A binder for this site on stage V sporulation protein S from Moorella faces a mixed surface. Phenylalanines and aliphatic side chains from the target's helices and strands lie among arginines and acidic residues, so covering the greasy parts means accommodating the charges around them. All structures and binding effects here are computed with a structure prediction model, not measured.

Target sequence: MDVLKVSASTDPSKLSGAISAVVRGSGEVAVTAMGAQAVFNAVRGIAIARGRALVEGSDFDVKFMFRPLRLDGGDRERSAIKFVVKKVDAAAE

Starting binder, a 78-residue minibinder: NEISPEVLEVLREVARQAVKEALDPDVPPKEKLSPEELIEFIGIMAPVLNRPKSKEDYKRDTEAGVKIAKEVIEEFSQ

Each round mutates the parent, the best binder so far. Target residues are labelled as such, and all others are the binder's.

## Round 1

Q: What do E37G and L49W do in helix 2?

A: Computed binding falls sharply. Glycine gives up a faint contact with target F40. L49 lies against target F64 and F83, whereas tryptophan keeps only F64, perhaps fitting poorly between the rings. The starting design remains the parent.

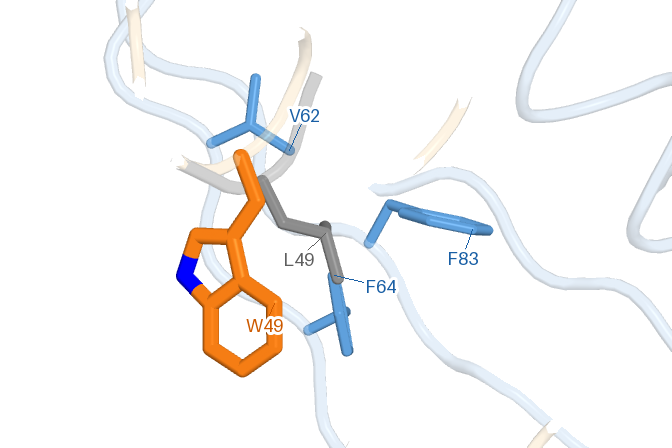
L49W near target V62, F64 and F83, with the old side chain gray, the new one orange and target residues blue. The close-ups each come from a single predicted structure, whose polar contacts are dashed; the description keeps to bonds found in a majority of the models.

## Round 2

Q: How do E37F and I44V fare, also in helix 2?

A: The calculation strongly disfavors them. In the parent, E37 grazes target F40 and I44 rests on target V43. The mutant cannot be placed reliably, so contacts offer no explanation.

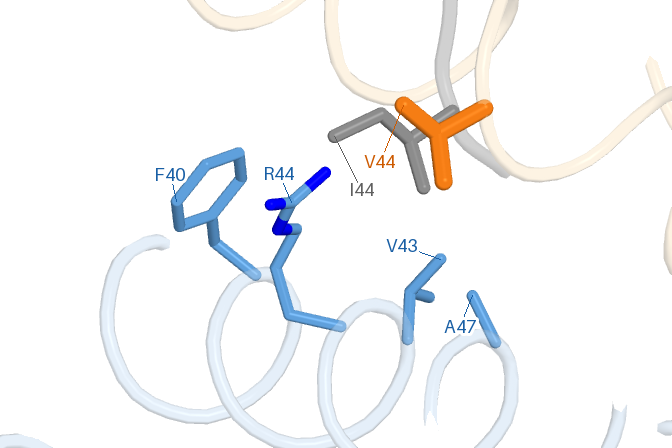
I44V near target F40, V43, R44 and A47.

## Round 3

Q: What follows from E21M in helix 1 and E40K in helix 2?

A: The predicted effect is strongly negative, with no dependable pose. E21 hydrogen-bonds to target A36 and S79, a role methionine's side chain cannot fill. E40K reverses a charge beside target F40. Either could contribute.

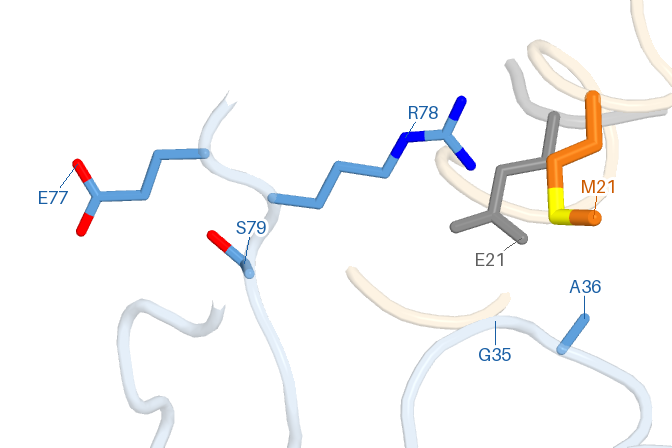
E21M near target A36, R78 and S79.

## Round 4

Q: What about P52K and K53N, in the loop after helix 2?

A: Computed binding goes down. K52 keeps proline's backbone hydrogen bond to target R50, and N53 adds one where lysine had no steady partner. However, Q17, E21 and E31 lose hydrogen bonds elsewhere. Proline's rigidity may help position the binder.

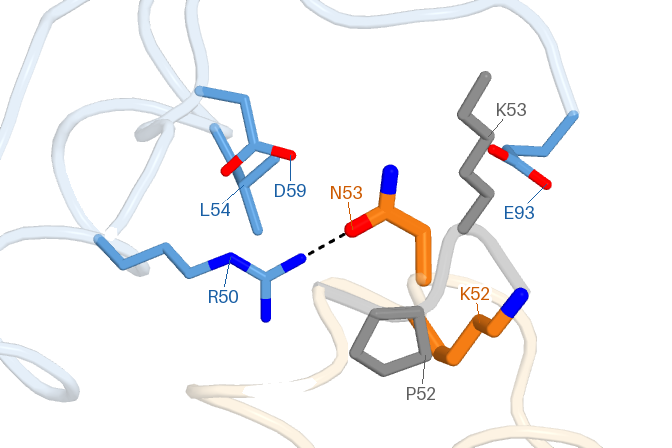
P52K and K53N near target R50, L54 and D59.

## Round 5

Q: How does the calculation treat V14T in helix 1 with L49F?

A: It disfavors the pair. Threonine swaps a methyl for a hydroxyl and loses valine's contact with target F66, plausibly because it is more polar. F49 touches target F64 and F83, just as leucine does.

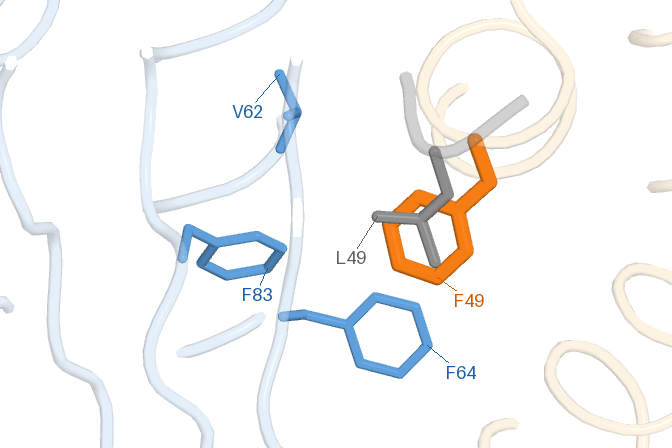
L49F near target V62, F64 and F83.

## Round 6

Q: What happens with E13Y in helix 1 and E31S in the following loop?

A: Computed binding drops steeply. Tyrosine keeps target F66 and reaches target S79, but Q17 and E21 lose contacts with that serine, suggesting crowding. S31 only brushes target Q37, where glutamate makes a backbone-to-backbone hydrogen bond.

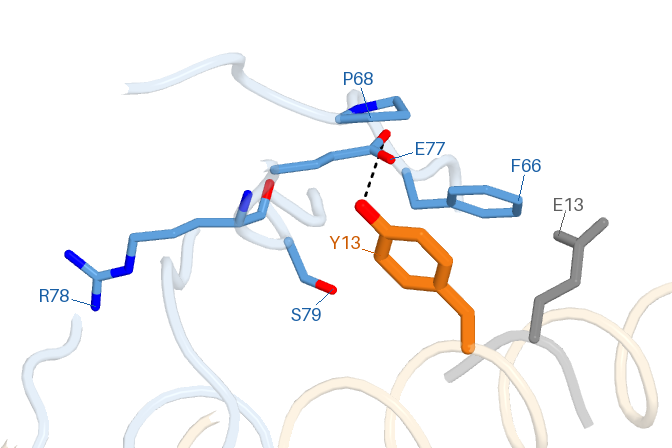
E13Y near target F66, R78 and S79.

## Round 7

Q: What do V10I and Q17M do in helix 1?

A: Computed binding goes up. I10 keeps target F64 but leaves F66. Methionine trades glutamine's contacts with target E77 and S79 for nonpolar ones with target A36 and I81, which may suit this greasy patch better. M45 also gains target F64. This design becomes the parent.

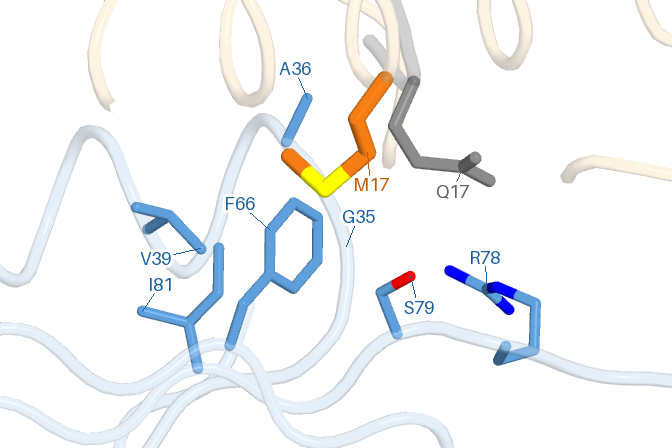
Q17M near target A36, S79 and I81.

## Round 8

Q: How do the loop mutations E31M and R51E fare?

A: The predicted effect is large and negative, and the binder shifts. M31 loses the backbone bond to target Q37 and a salt bridge to target R78. R51 pairs with target D59 and E93, whereas E51 sits near target D61, where repulsion is likely.

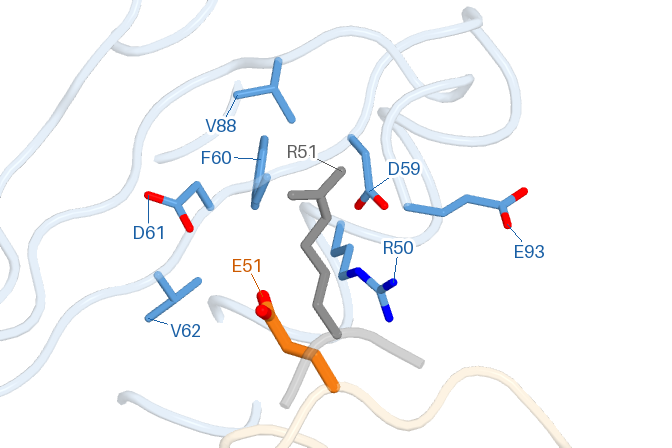
R51E near target D59, D61 and E93.

## Round 9

Q: What comes of V14Y with M45S in helix 2?

A: They are disfavored by the calculation. Tyrosine keeps valine's contact with target F64 and adds I81. Methionine spans target V43, F64 and F83, while serine scarcely reaches V43. That lost hydrophobic cover probably outweighs anything tyrosine adds.

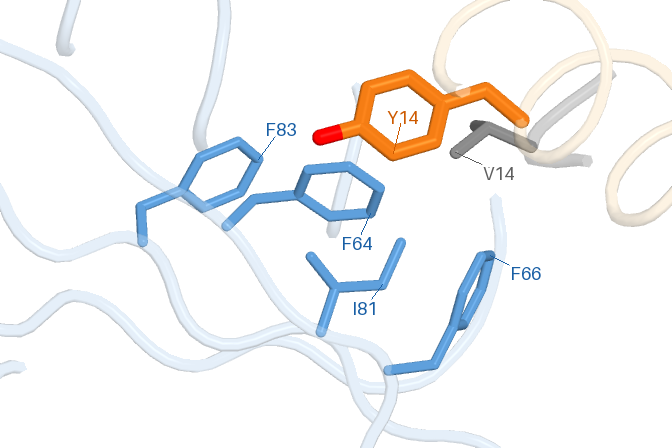
V14Y near target F64, F66 and I81.

## Round 10

Q: What about E13Q with F41L in helix 2?

A: The predicted effect is positive. Q13 stays on target F66 without glutamate's charge, and L41 meets target V39, F40 and V43 as phenylalanine does. With the same partners, the contacts leave the gain unexplained. Both mutations carry forward.

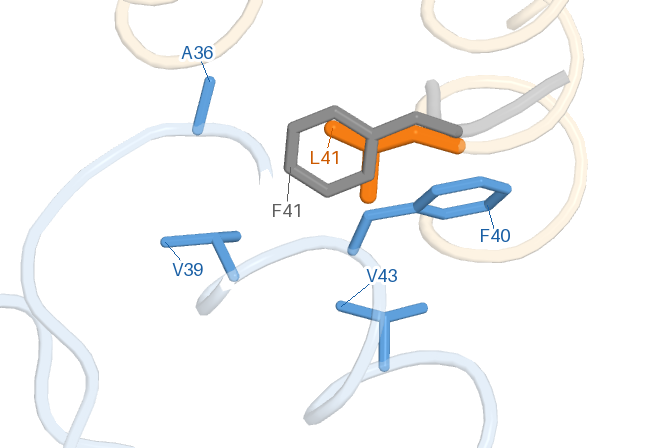
F41L near target V39, F40 and V43.

## Round 11

Q: How do I10M and V19A fare in helix 1?

A: The calculation favors them. M10, like isoleucine, lies against target F64, and neither residue at 19 has a steady target contact. L49 gains target F64, and M17 exchanges target I81 for V39. Flexible methionine may let the helices settle differently. The pair joins the parent.

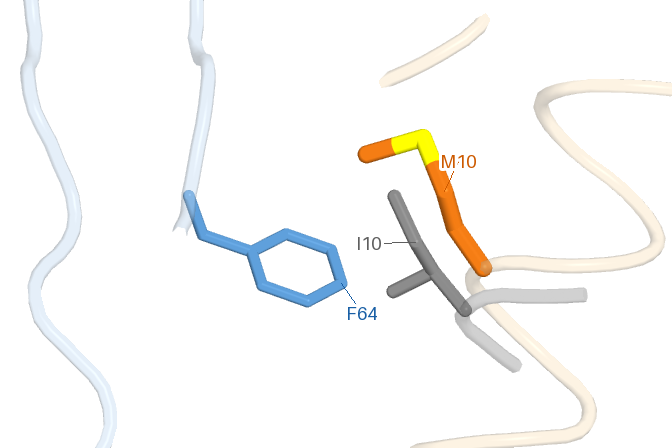
I10M beside target F64.

## Round 12

Q: What happens with E31T and L33V, in the loop before helix 2?

A: Computed binding declines. T31 keeps the backbone bond to target Q37 and adds one to A36, but loses the salt bridge to target R78, a plausible cost. The shorter V33 retains leucine's partners, target A36, Q37 and F40.

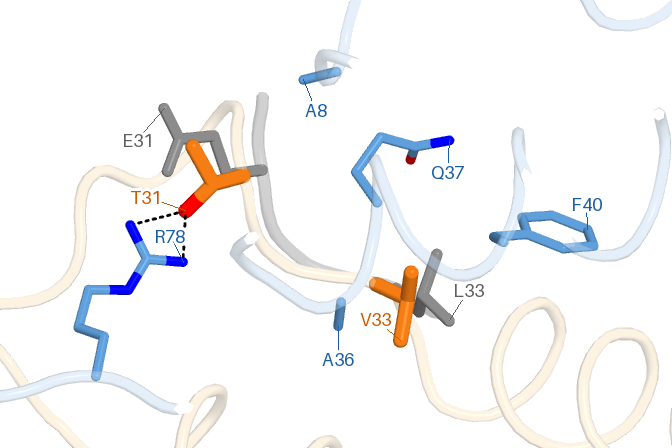
E31T and L33V near target A36, Q37, F40 and R78.

## Round 13

Q: What do D26E, in the loop after helix 1, and E40Y do?

A: Computed binding is essentially unchanged. E26 keeps aspartate's backbone hydrogen bond to target R76 and adds a salt bridge, perhaps too exposed to count for much. Y40 rests on target F40 as glutamate does. Neither is kept.

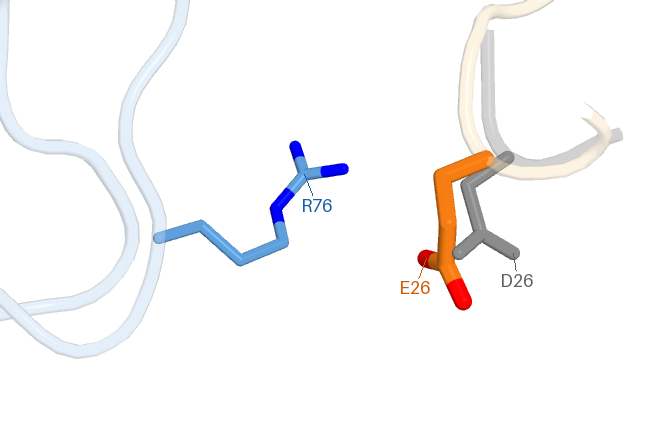
D26E beside target R76.

## Round 14

Q: What follows from P47Q in helix 2 and D57A in helix 3?

A: Computed binding rises. Both residues at 47 only graze target R50, and neither at 57 has a steady target contact. Elsewhere, V14 gains target F66 and V48 gains target I46. The effect may be indirect, since replacing proline can relax a helix. This is the new parent.

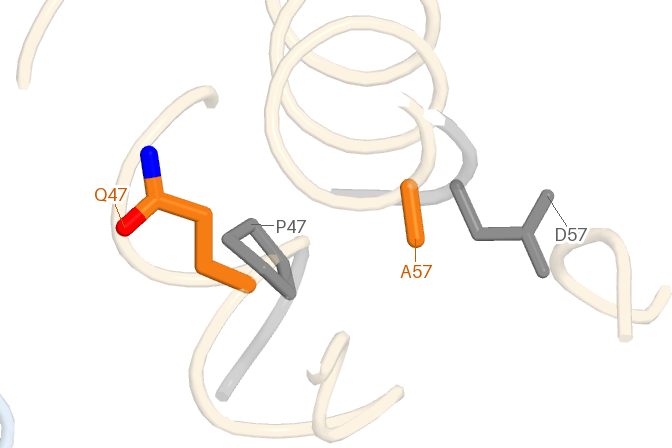
P47Q and D57A, with no target residue close enough to be drawn.

## Round 15

Q: How does Q13M with D26K fare?

A: The predicted effect is neutral. M13 takes over glutamine's contact with target F66, and K26 leans on target R76, which aspartate only skims in this parent. Both positions seem to allow some variety. The parent stays.

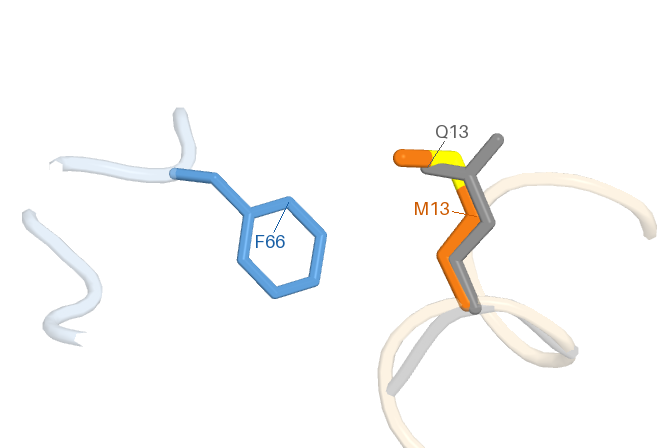
Q13M beside target F66.

## Round 16

Q: What about A18G and E21L in helix 1?

A: The calculation disfavors them. Glycine loses a light touch on target A36 and may loosen the helix. Leucine forfeits E21's hydrogen bond to the backbone of target A36 and its salt bridge to target R78. Together with round 3, this suggests a polar role for position 21.

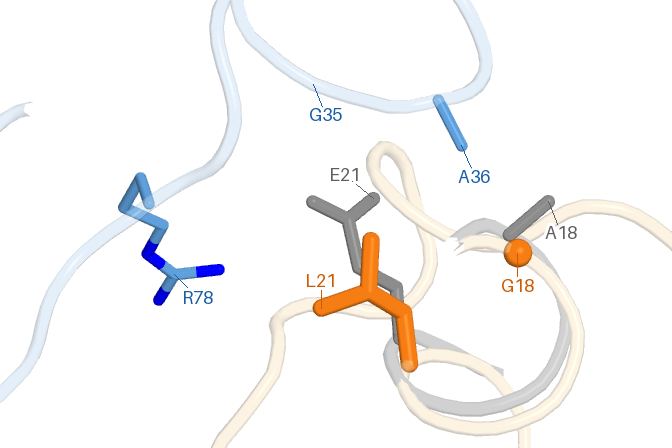
A18G and E21L near target G35, A36 and R78.

## Round 17

Q: What do E40Q and K53F do?

A: Computed binding holds about level. Q40 stays against target F40. F53 keeps target L54 and adds R50, but surrenders lysine's salt bridge to target D59 and hydrogen bond to target A90. New hydrogen bonds from Q47 and N50 to target R50 may compensate. Neither mutation is carried forward.

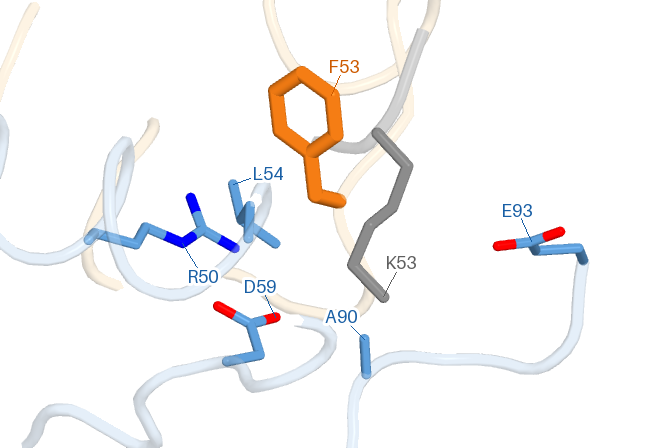
K53F near target R50, L54, D59 and A90.

## Round 18

Q: How do M10L and P52Y fare?

A: The predicted effect is negative. L10 keeps methionine's contact with target F64. Y52 trades proline's backbone bond to target R50 for contacts with target L54 and D59, while K53 loses its salt bridge and V48 leaves target V62. As in round 4, losing proline may unsettle the loop.

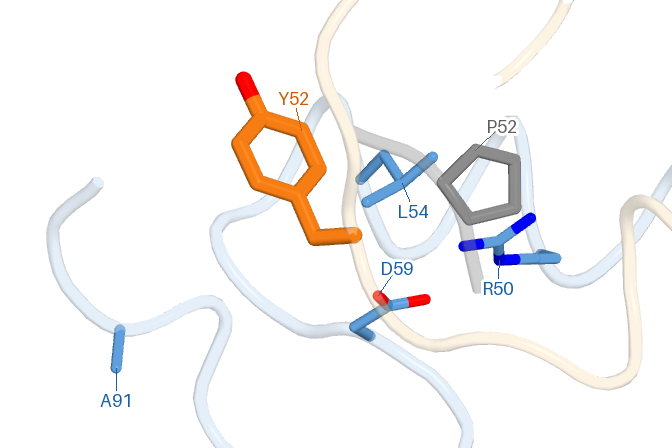
P52Y near target R50, L54 and D59, with the old binder laid onto the new pose.

## What the target wants

The best design comes from round 14 and carries V10M, E13Q, Q17M, V19A, F41L, P47Q and D57A. Its computed binding is far better than the start's, and its interface is predicted with confidence.

Final binder: NEISPEVLEMLRQVARMAAKEALDPDVPPKEKLSPEELIELIGIMAQVLNRPKSKEAYKRDTEAGVKIAKEVIEEFSQ

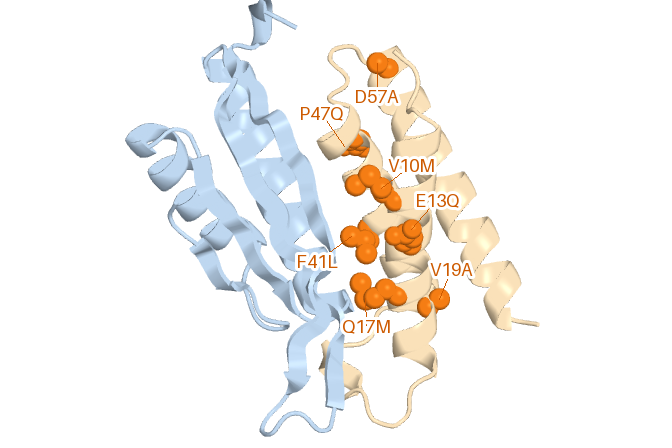
The whole final complex, with the target pale blue, the binder pale orange and side chains that differ from the start as orange spheres.

Mutations come in pairs, so preferences at single positions are inferences. The predictions favor a core of aliphatic side chains. In helix 1, M10 and V14 cover target F64, V14 also reaches target F66 and I81, and M17 meets target A36. L33 and L41 lie against target F40, while I44, M45, V48 and L49 cover the patch formed by target V43, I46, V62, F64 and F83.

Around that core, the predictions favor complementary charges: glutamates at 21 and 31 facing target R78, and arginine at 51 facing the target's acidic edge. They also favor proline at 52, whose backbone bonds to target R50. Positions 26, 40 and 53 appear more tolerant.

Changes to avoid, judging by the disfavored pairs, include aromatic rings at 49, small polar residues at 14 or 45, replacing E21, E31, E37 or P52, and reversing the charge at 51. An added contact does not by itself promise better computed binding.